The target was an antibiotic biosynthesis monooxygenase from Actinomycetota.

Target sequence: MSGRIMFATMKTQPGKRAALVEAFAQMFESAAGEDGTLAYVLVEADDDPDTLYMWEHYTDQAAMDTHMASDALAALHGALGEYLADGGAVTGTIVRSI

Starting nanobody, numbered sequentially along its chain: QVQLQESGGGTVQPGGSLKLSCSAAPELASGIYLWGWFRQAPGQEREFVAGIRVADGTPYYADSVKGRFTISRDNAMNAVYLQMNSVKAEDTAVYYCAAFVIRRRGSTMSWRWYWGQGTQVTVSS

Folding the sequences together gives this model.
């Protein structure tokens, strides 16, 4: 399989977006050390002060599974309730890129 | 749909005690990361009361209830409890059981708060 992608939308509790961005700091440090994580991108939505997007690119499913099993992600998930009201993610396989 | 079911609300005198309970369907319980209670008095914003981090059992309390309320969890019963002691008139509110749940279903994942229907607590002199 070529690369694997995850797209996420996170709806924060009112006024909590900047705090959630800061809470991701340790996850980004951990992801930077993951050889199979090719991109890890956190995006503030332009039109909604309580929305973040996440774009993640992995070499393959095993790389995605390694990231999903990391201690840093488990710690982040344990804290997300302080910041999030709602969210979701979908995954897919790259079929074409340049 | 999975759900949270509260019980134990009612009328209590100032200085008295009341115990709230909340049960979760098994499917919901396996994904709960934070589980606890919020409350809302008429004309006010919903506010946090107490919660428990499921991974290690750590309890958290709002300053306004610390020392008077105790949160606990029963793993076997998939339930969380709020013991309310030394209640005050300001504790009068609808109390909501709430859980932050992370779920994975095939190629999708979700992070969201689930809420009970609420149970009324009235502190009357």
């Amino acid at each position: 399989m070529s690369g694997r992608i995850m797209f996420a939308t996170m709806k924060t509790q009112p006024g909590k977006r900047a705090a959630l961005v800061e809470a991701f700091a340790q996850m980004f440090e951990s992801a930077a050390g993951e050889d199979g994580t090719l991109a890890y991108v956190l995006v503030e939505a332009d039109d909604d002060p309580d929305t973040l997007y996440m774009w993640e690119h992995y070499t393959d499913q095993a790389a995605m599974d390694t990231h999903m099993a990391s201690d840093a992600l488990a710690a982040l998930h344990g804290a997300l309730g302080e910041y999030l009201a709602d969210g979701g993610a979908v995954t897919g396989t790259i079929v074409r890129s340049i | 749909q999975v759900q949270l079911q509260e019980s134990g609300g009612g009328t209590v005198q100032p200085g008295g005690s009341l115990k709230l309970s909340c049960s979760a369907a098994p499917e919901l319980a396996s994904g709960i990361y934070l589980w606890g209670w919020f409350r809302q008095a008429p004309g006010q914003e919903r506010e946090f009361v107490a919660g428990i981090r499921v991974a290690d059992g750590t309890p958290y309390y709002a300053d306004s209830v610390k020392g008077r309320f105790t949160i606990s969890r029963d793993n076997a019963m998939n339930a969380v409890y709020l013991q309310m002691n030394s209640v005050k008139a300001e504790d009068t509110a609808v109390y909501y059981c709430a859980a932050f749940v992370i779920r994975r279903r095939g190629s999708t994942m979700s992070w969201r708060w689930y809420w009970g229907q609420g149970t009324q607590v009235t502190v009357s002199s």

All structures and all gains or losses in binding described here were computed, and none was checked by experiment.

## Design 1: S110Y

S110Y, in the binder's CDR3, ranked lower than the starting nanobody, which remained the reference. The serine had only grazed target strand residues G87 and G88. With tyrosine, the complex could not be modelled reliably, so poor accommodation of the bulky ring was only a possible explanation.

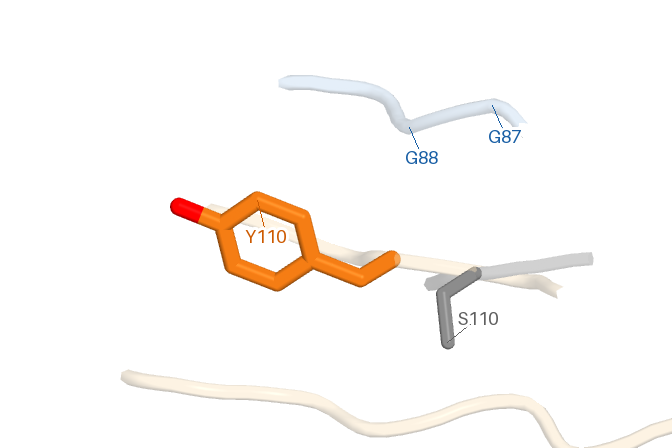
S110Y beside target G87 and G88, with the old side chain in gray, the new one in orange and target residues in blue. Here and below, any dashes link polar atoms that lie close in one sampled model; only those that persist from model to model count as bonds in the text.

## Design 2: L34V

The CDR1 substitution L34V left the ranking essentially unchanged and was not kept. Leucine had lightly touched G78 and G81 on a target helix, and the shorter valine brushed only G78. Neither aliphatic side chain seemed to contribute much.

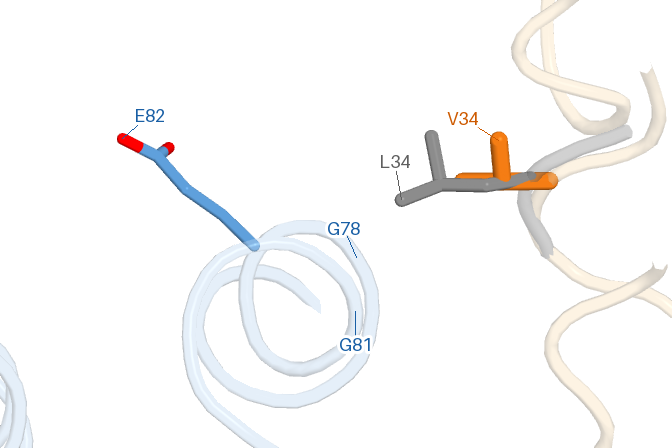
L34V with target G78, G81 and E82.

## Design 3: L34F

L34F was predicted to improve binding greatly and became the reference. Where leucine had skimmed the target's glycines, phenylalanine packed against target H77, and the nanobody shifted its pose. Binder framework residue F38 now lay against target G81 and E82, and binder E45 formed a salt bridge with target K16. Binder F100 lost its packing on target L80, G81 and L84.

An aromatic ring is a good partner for histidine, but the benefit may have come from the whole rearrangement as much as from that pairing.

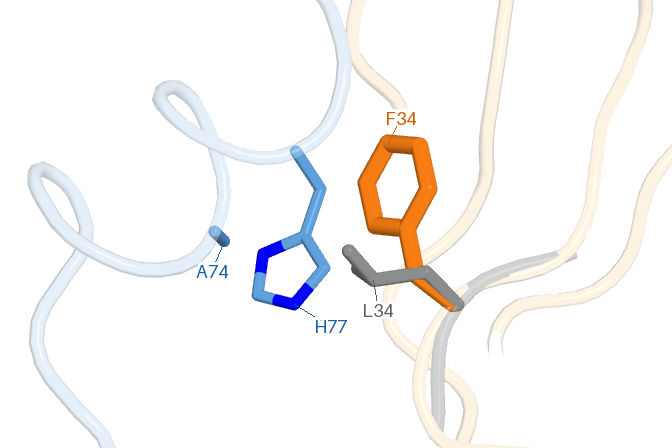
L34F with target A74 and H77, the old binder superimposed on the new pose.

## Design 4: W113V

W113V, in CDR3, ranked far below the reference and was discarded. The tryptophan had covered target H77, L80 and G81 and hydrogen-bonded to the L80 backbone. The valine variant had no dependable pose. Valine offers neither a broad ring nor a side-chain hydrogen bond donor, which probably accounted for the drop.

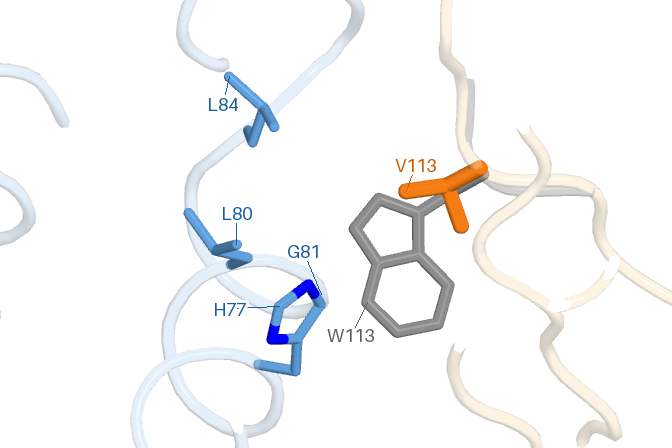
W113V placed on the reference pose, with target H77, L80, G81 and L84.

## Design 5: W111F

Another CDR3 substitution, W111F, was predicted to stabilize the complex substantially and was carried forward with L34F. Tryptophan had packed on target A8, G87, G88 and A89. Phenylalanine kept the glycine contacts and the backbone hydrogen bond to G87, but exchanged the alanines for M10, L84 and D86. Binder F100 also regained target L84.

The smaller ring apparently fitted better against the hydrophobic M10 and L84 while still covering the flat surface that the glycines provided.

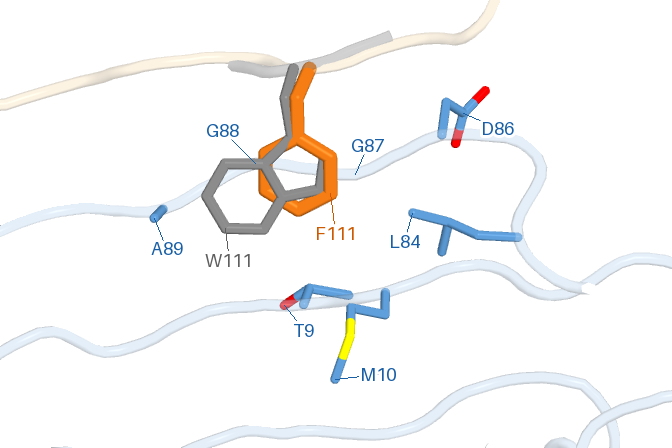
W111F among target M10, L84 and D86 through A89.

## Design 6: Y60R

With Y60R in CDR2, the design ranked much worse, and tyrosine was retained. It had hydrogen-bonded to target D71 and packed on A74 and A75. Arginine might seem a natural partner for the aspartate, yet no reliable pose emerged. A flexible, charged side chain was perhaps a poor cover for the nonpolar alanine surface.

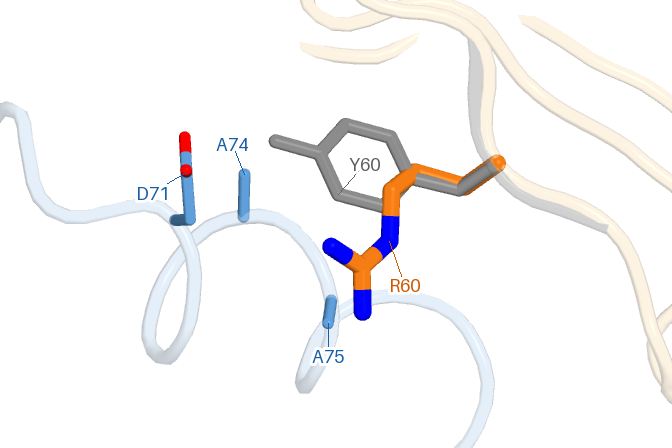
Y60R placed on the reference pose, with target D71, A74 and A75.

## Design 7: I102V

I102V, in CDR3, ranked level with the reference and was not adopted. Isoleucine had packed on target H77 in the starting design, but by now it had no persistent target contact, and neither did valine. A hydrogen bond from binder R46 to the target G81 backbone disappeared without evident cost.

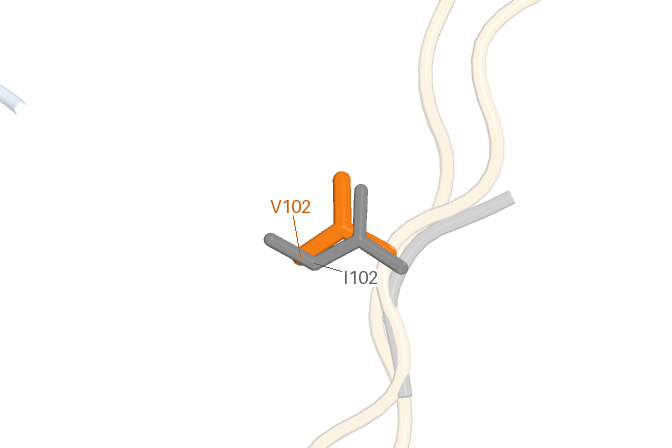
I102V, with no target residue near enough to be drawn.

## Design 8: F34M

F34M was predicted to impair binding severely, so phenylalanine stayed in CDR1. Methionine still packed on target H77, but binder W113 lost its own H77 contact, and binder R53 lost a hydrogen bond to the target S70 backbone. Merely reaching the histidine was evidently insufficient. The rigid ring may have supported the surrounding interface in a way that a flexible chain could not.

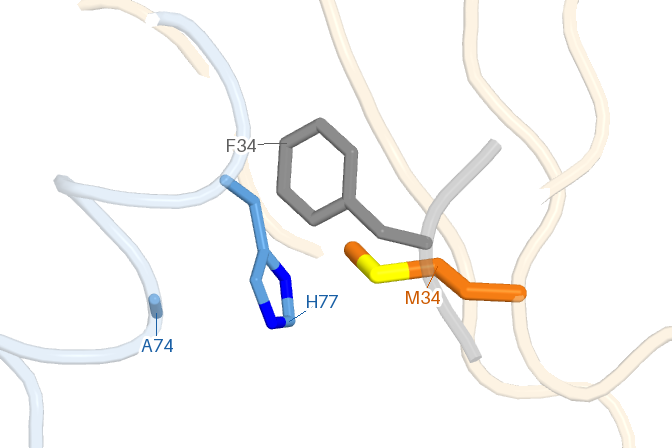
F34M with target A74 and H77.

## Design 9: A55E

The CDR2 substitution A55E made no appreciable difference to the ranking, and the reference stood. Neither alanine nor glutamate engaged the target consistently, so the added charge presumably had no partner to attract or repel.

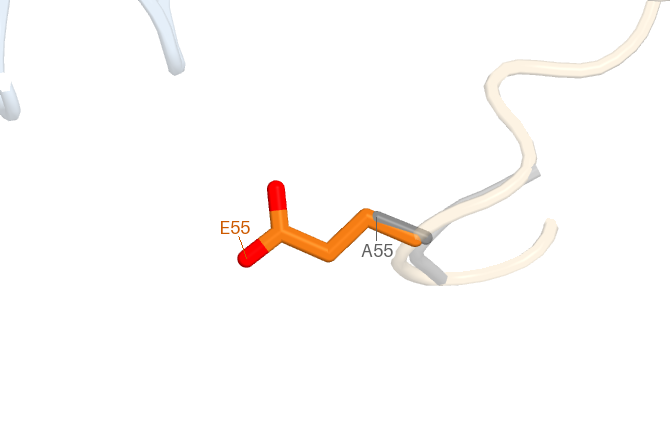
A55E, with no target residue within drawing range.

## Design 10: R53L

R53L, also in CDR2, was predicted to destabilize the complex strongly and was set aside. Arginine had formed a salt bridge with target D71, hydrogen-bonded to the backbone of A69 and S70, and packed on A74. Leucine preserved only the A74 packing. In this background, the lost polar interactions were the likely cost.

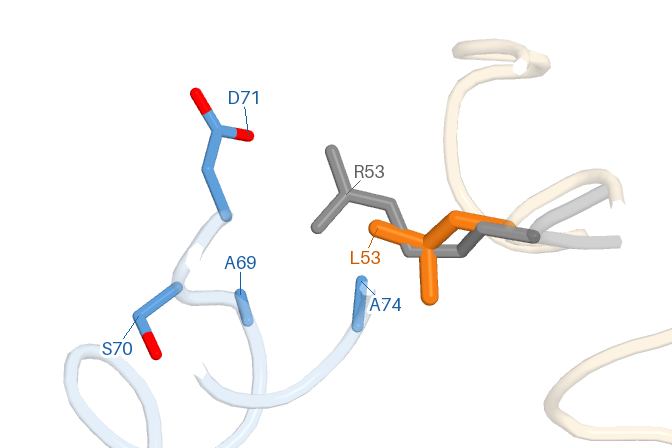
R53L with target A69, S70, D71 and A74.

## Design 11: T108E/F111M

The CDR3 pair T108E/F111M ranked far lower and was rejected. Threonine had packed on target V90, whereas glutamate only skimmed A89 and V90. Methionine at 111 lay against target G88 and A89, giving up M10, L84, D86 and the backbone hydrogen bond to G87. Binder F100 also lost target L84.

New packing of binder Y33 on target M68, and of binder M109 on target M6, did not compensate. Both substitutions gave up contacts, so neither could be blamed alone.

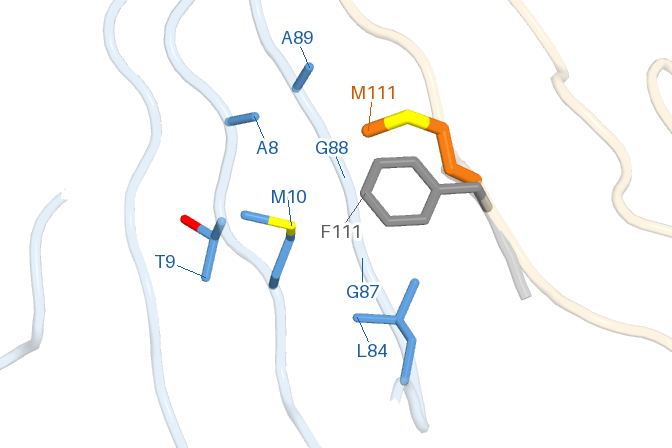
F111M with target M10, L84, G87, G88 and A89.

## Design 12: R53L/Y60I

R53L/Y60I, in CDR2, ranked higher and became the reference, joining L34F and W111F. Both new side chains packed on target A74, while the old polar interactions with target A69, S70 and D71 vanished, as did packing on A75. Binder W113 left target H77, gaining packing on L84 and a backbone hydrogen bond with A85. Binder Y33 and R46 lost hydrogen bonds to the target backbone.

R53L alone had ranked far worse, so Y60I reversed its effect, although Y60I was never tried by itself. One interpretation was that the aliphatic pair made a compact hydrophobic patch on A74 and let CDR3 settle differently. A substitution's value could thus depend on its neighbors.

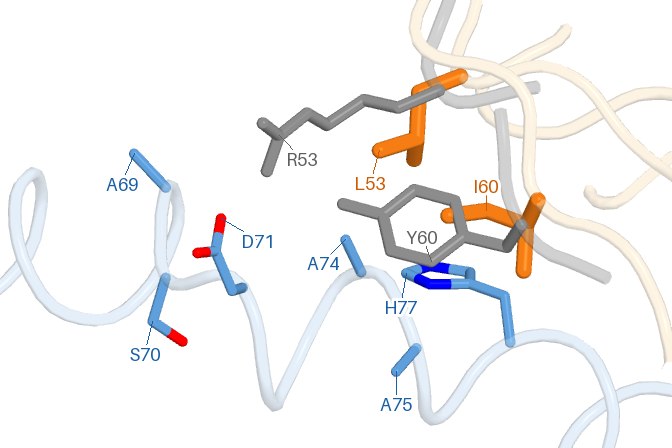
R53L/Y60I with target A69, S70, D71, A74 and A75.

## Design 13: W113V

Repeated on the new reference, W113V again ranked much lower and was dropped. Tryptophan had packed on target L80, G81 and L84 and hydrogen-bonded to the backbone of L80 and A85. Valine held no lasting contact. Binder F111 also lost target M10 and D86, and binder F100 moved from target L84 to L80. Despite new contacts from binder Y33 and F38, the tryptophan appeared necessary to seat the surrounding loop.

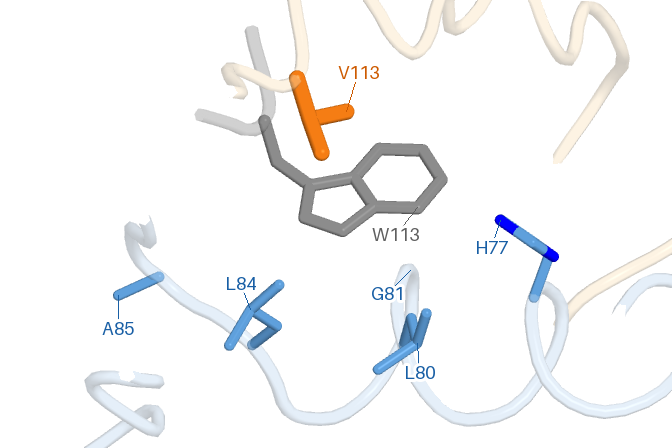
W113V with target H77, L80, G81, L84 and A85.

## Design 14: M109Y

M109Y, in CDR3, was predicted to leave binding about the same and was not retained. Both residues packed on target A89 and paired with its backbone, and tyrosine additionally reached T91. The main chain, which both shared, probably mattered more here than the side chain.

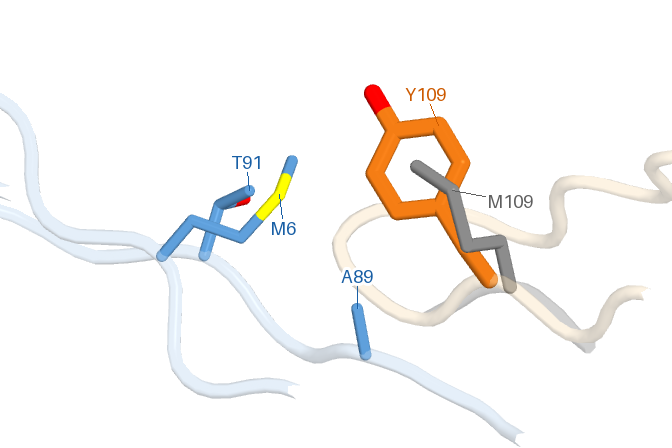
M109Y with target M6, A89 and T91.

## Design 15: F111N

A large predicted loss of binding followed F111N, and the reference was unchanged. Phenylalanine had packed on target M10, L84 and D86 through G88, while the asparagine variant could not be placed with confidence. Asparagine could in principle make the same backbone hydrogen bond to G87, so its small, polar side chain was the likelier problem.

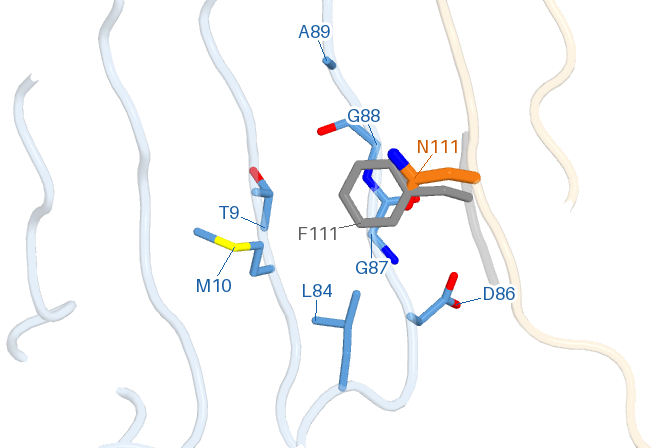
F111N with target M10, L84 and D86 through A89.

## Design 16: S110Q

S110Q ranked alongside the reference and was not carried forward. Like serine, glutamine made only glancing contact with target G87 and G88. This CDR3 position seemed to tolerate a longer, flexible polar side chain, although tyrosine had ranked lower in the starting background.

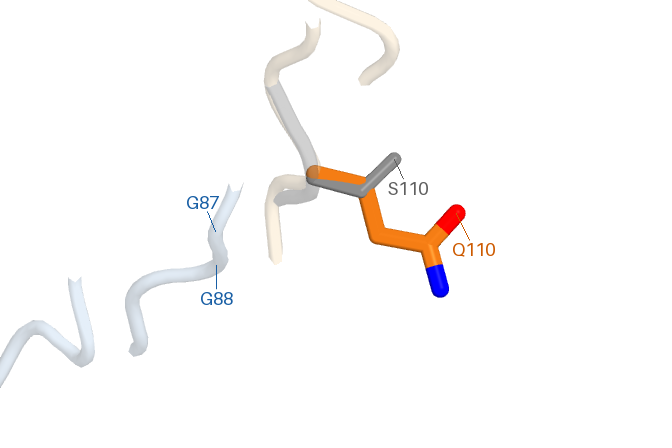
S110Q beside target G87 and G88.

## Design 17: S107M/S110I

The CDR3 combination S107M/S110I was predicted to impair binding and was not kept. S107 had made a backbone hydrogen bond with target T91, which was lost as methionine merely brushed A89 and V90. Isoleucine at 110 grazed target G87 and G88 just as serine had. Fraying of the strand pairing was a plausible cause, but the two substitutions were not tested separately.

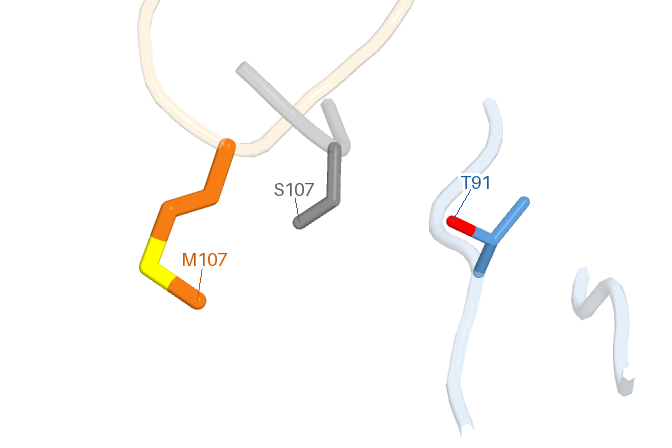
S107M with target T91.

## Design 18: F34I/T108V

F34I/T108V, spanning CDR1 and CDR3, ranked far worse and was discarded. Valine packed on target V90 as threonine had, but isoleucine traded the ring's packing on target H77 for faint contact with H77 and G81. Binder F38 lost target G81 and E82, and the salt bridge from binder E45 to target K16 broke. New hydrogen bonds from binder Y33 and W113 did not make up the difference.

The lost framework contacts were those that had arrived with L34F. This pointed toward F34I, though an effect of T108V could not be excluded.

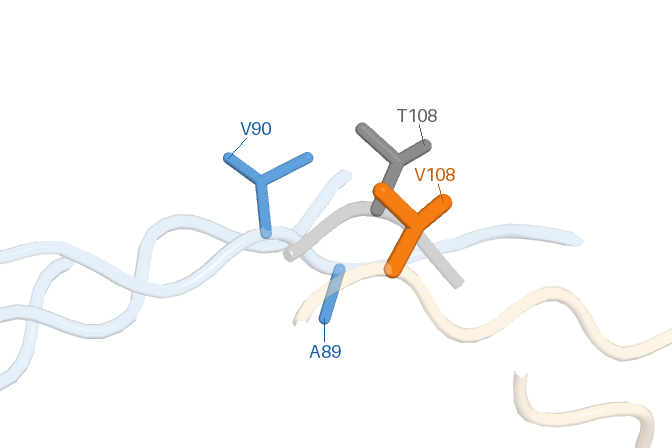
T108V with target A89 and V90.

## What the predictions favored

The best design overall was design 12, carrying L34F/R53L/Y60I/W111F. It ranked far above the starting nanobody, and its interface was modelled with confidence.

Final sequence: QVQLQESGGGTVQPGGSLKLSCSAAPELASGIYFWGWFRQAPGQEREFVAGILVADGTPIYADSVKGRFTISRDNAMNAVYLQMNSVKAEDTAVYYCAAFVIRRRGSTMSFRWYWGQGTQVTVSS

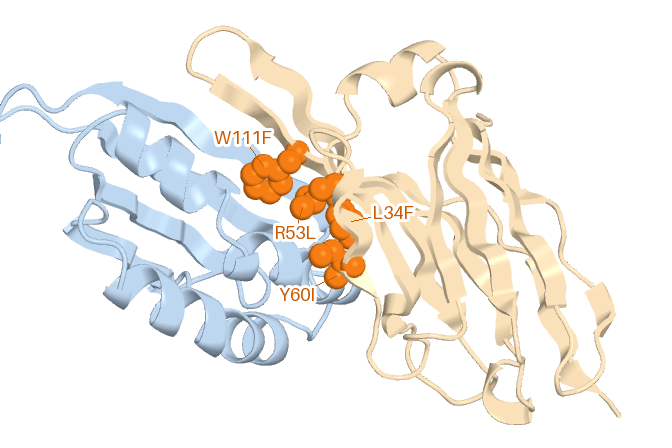
The whole final complex, with the target in pale blue, the binder in pale orange and side chains that differ from the start as orange spheres.

Along the target's strand, the predictions favored backbone pairing: binder S107 with T91, M109 with A89, F111 with G87 and W113 with A85. Binder T108 and R112 added packing on target V90 and a salt bridge with D86. The preferred anchors were aromatic: phenylalanine at binder 111 against target M10 and L84, and tryptophan at 113 across target L80, G81 and L84.

On the target's helix, they favored phenylalanine at binder 34, joining binder Y33 and F100 around H77. Binder framework residues F38, F48 and W115 covered the surface formed by target G78, G81 and E82, while binder E45 paired with target K16. At target A74, binder L53 and I60 were favored as a pair.

Binder positions 55, 102 and 109 tolerated the substitutions tried without gain, and 110 was best left as serine or glutamine. The predictions argued against nonaromatic replacements at 34, 111 or 113, arginine at 60, leucine at 53 while tyrosine remained at 60, and changes that loosened CDR3 from the target's strand.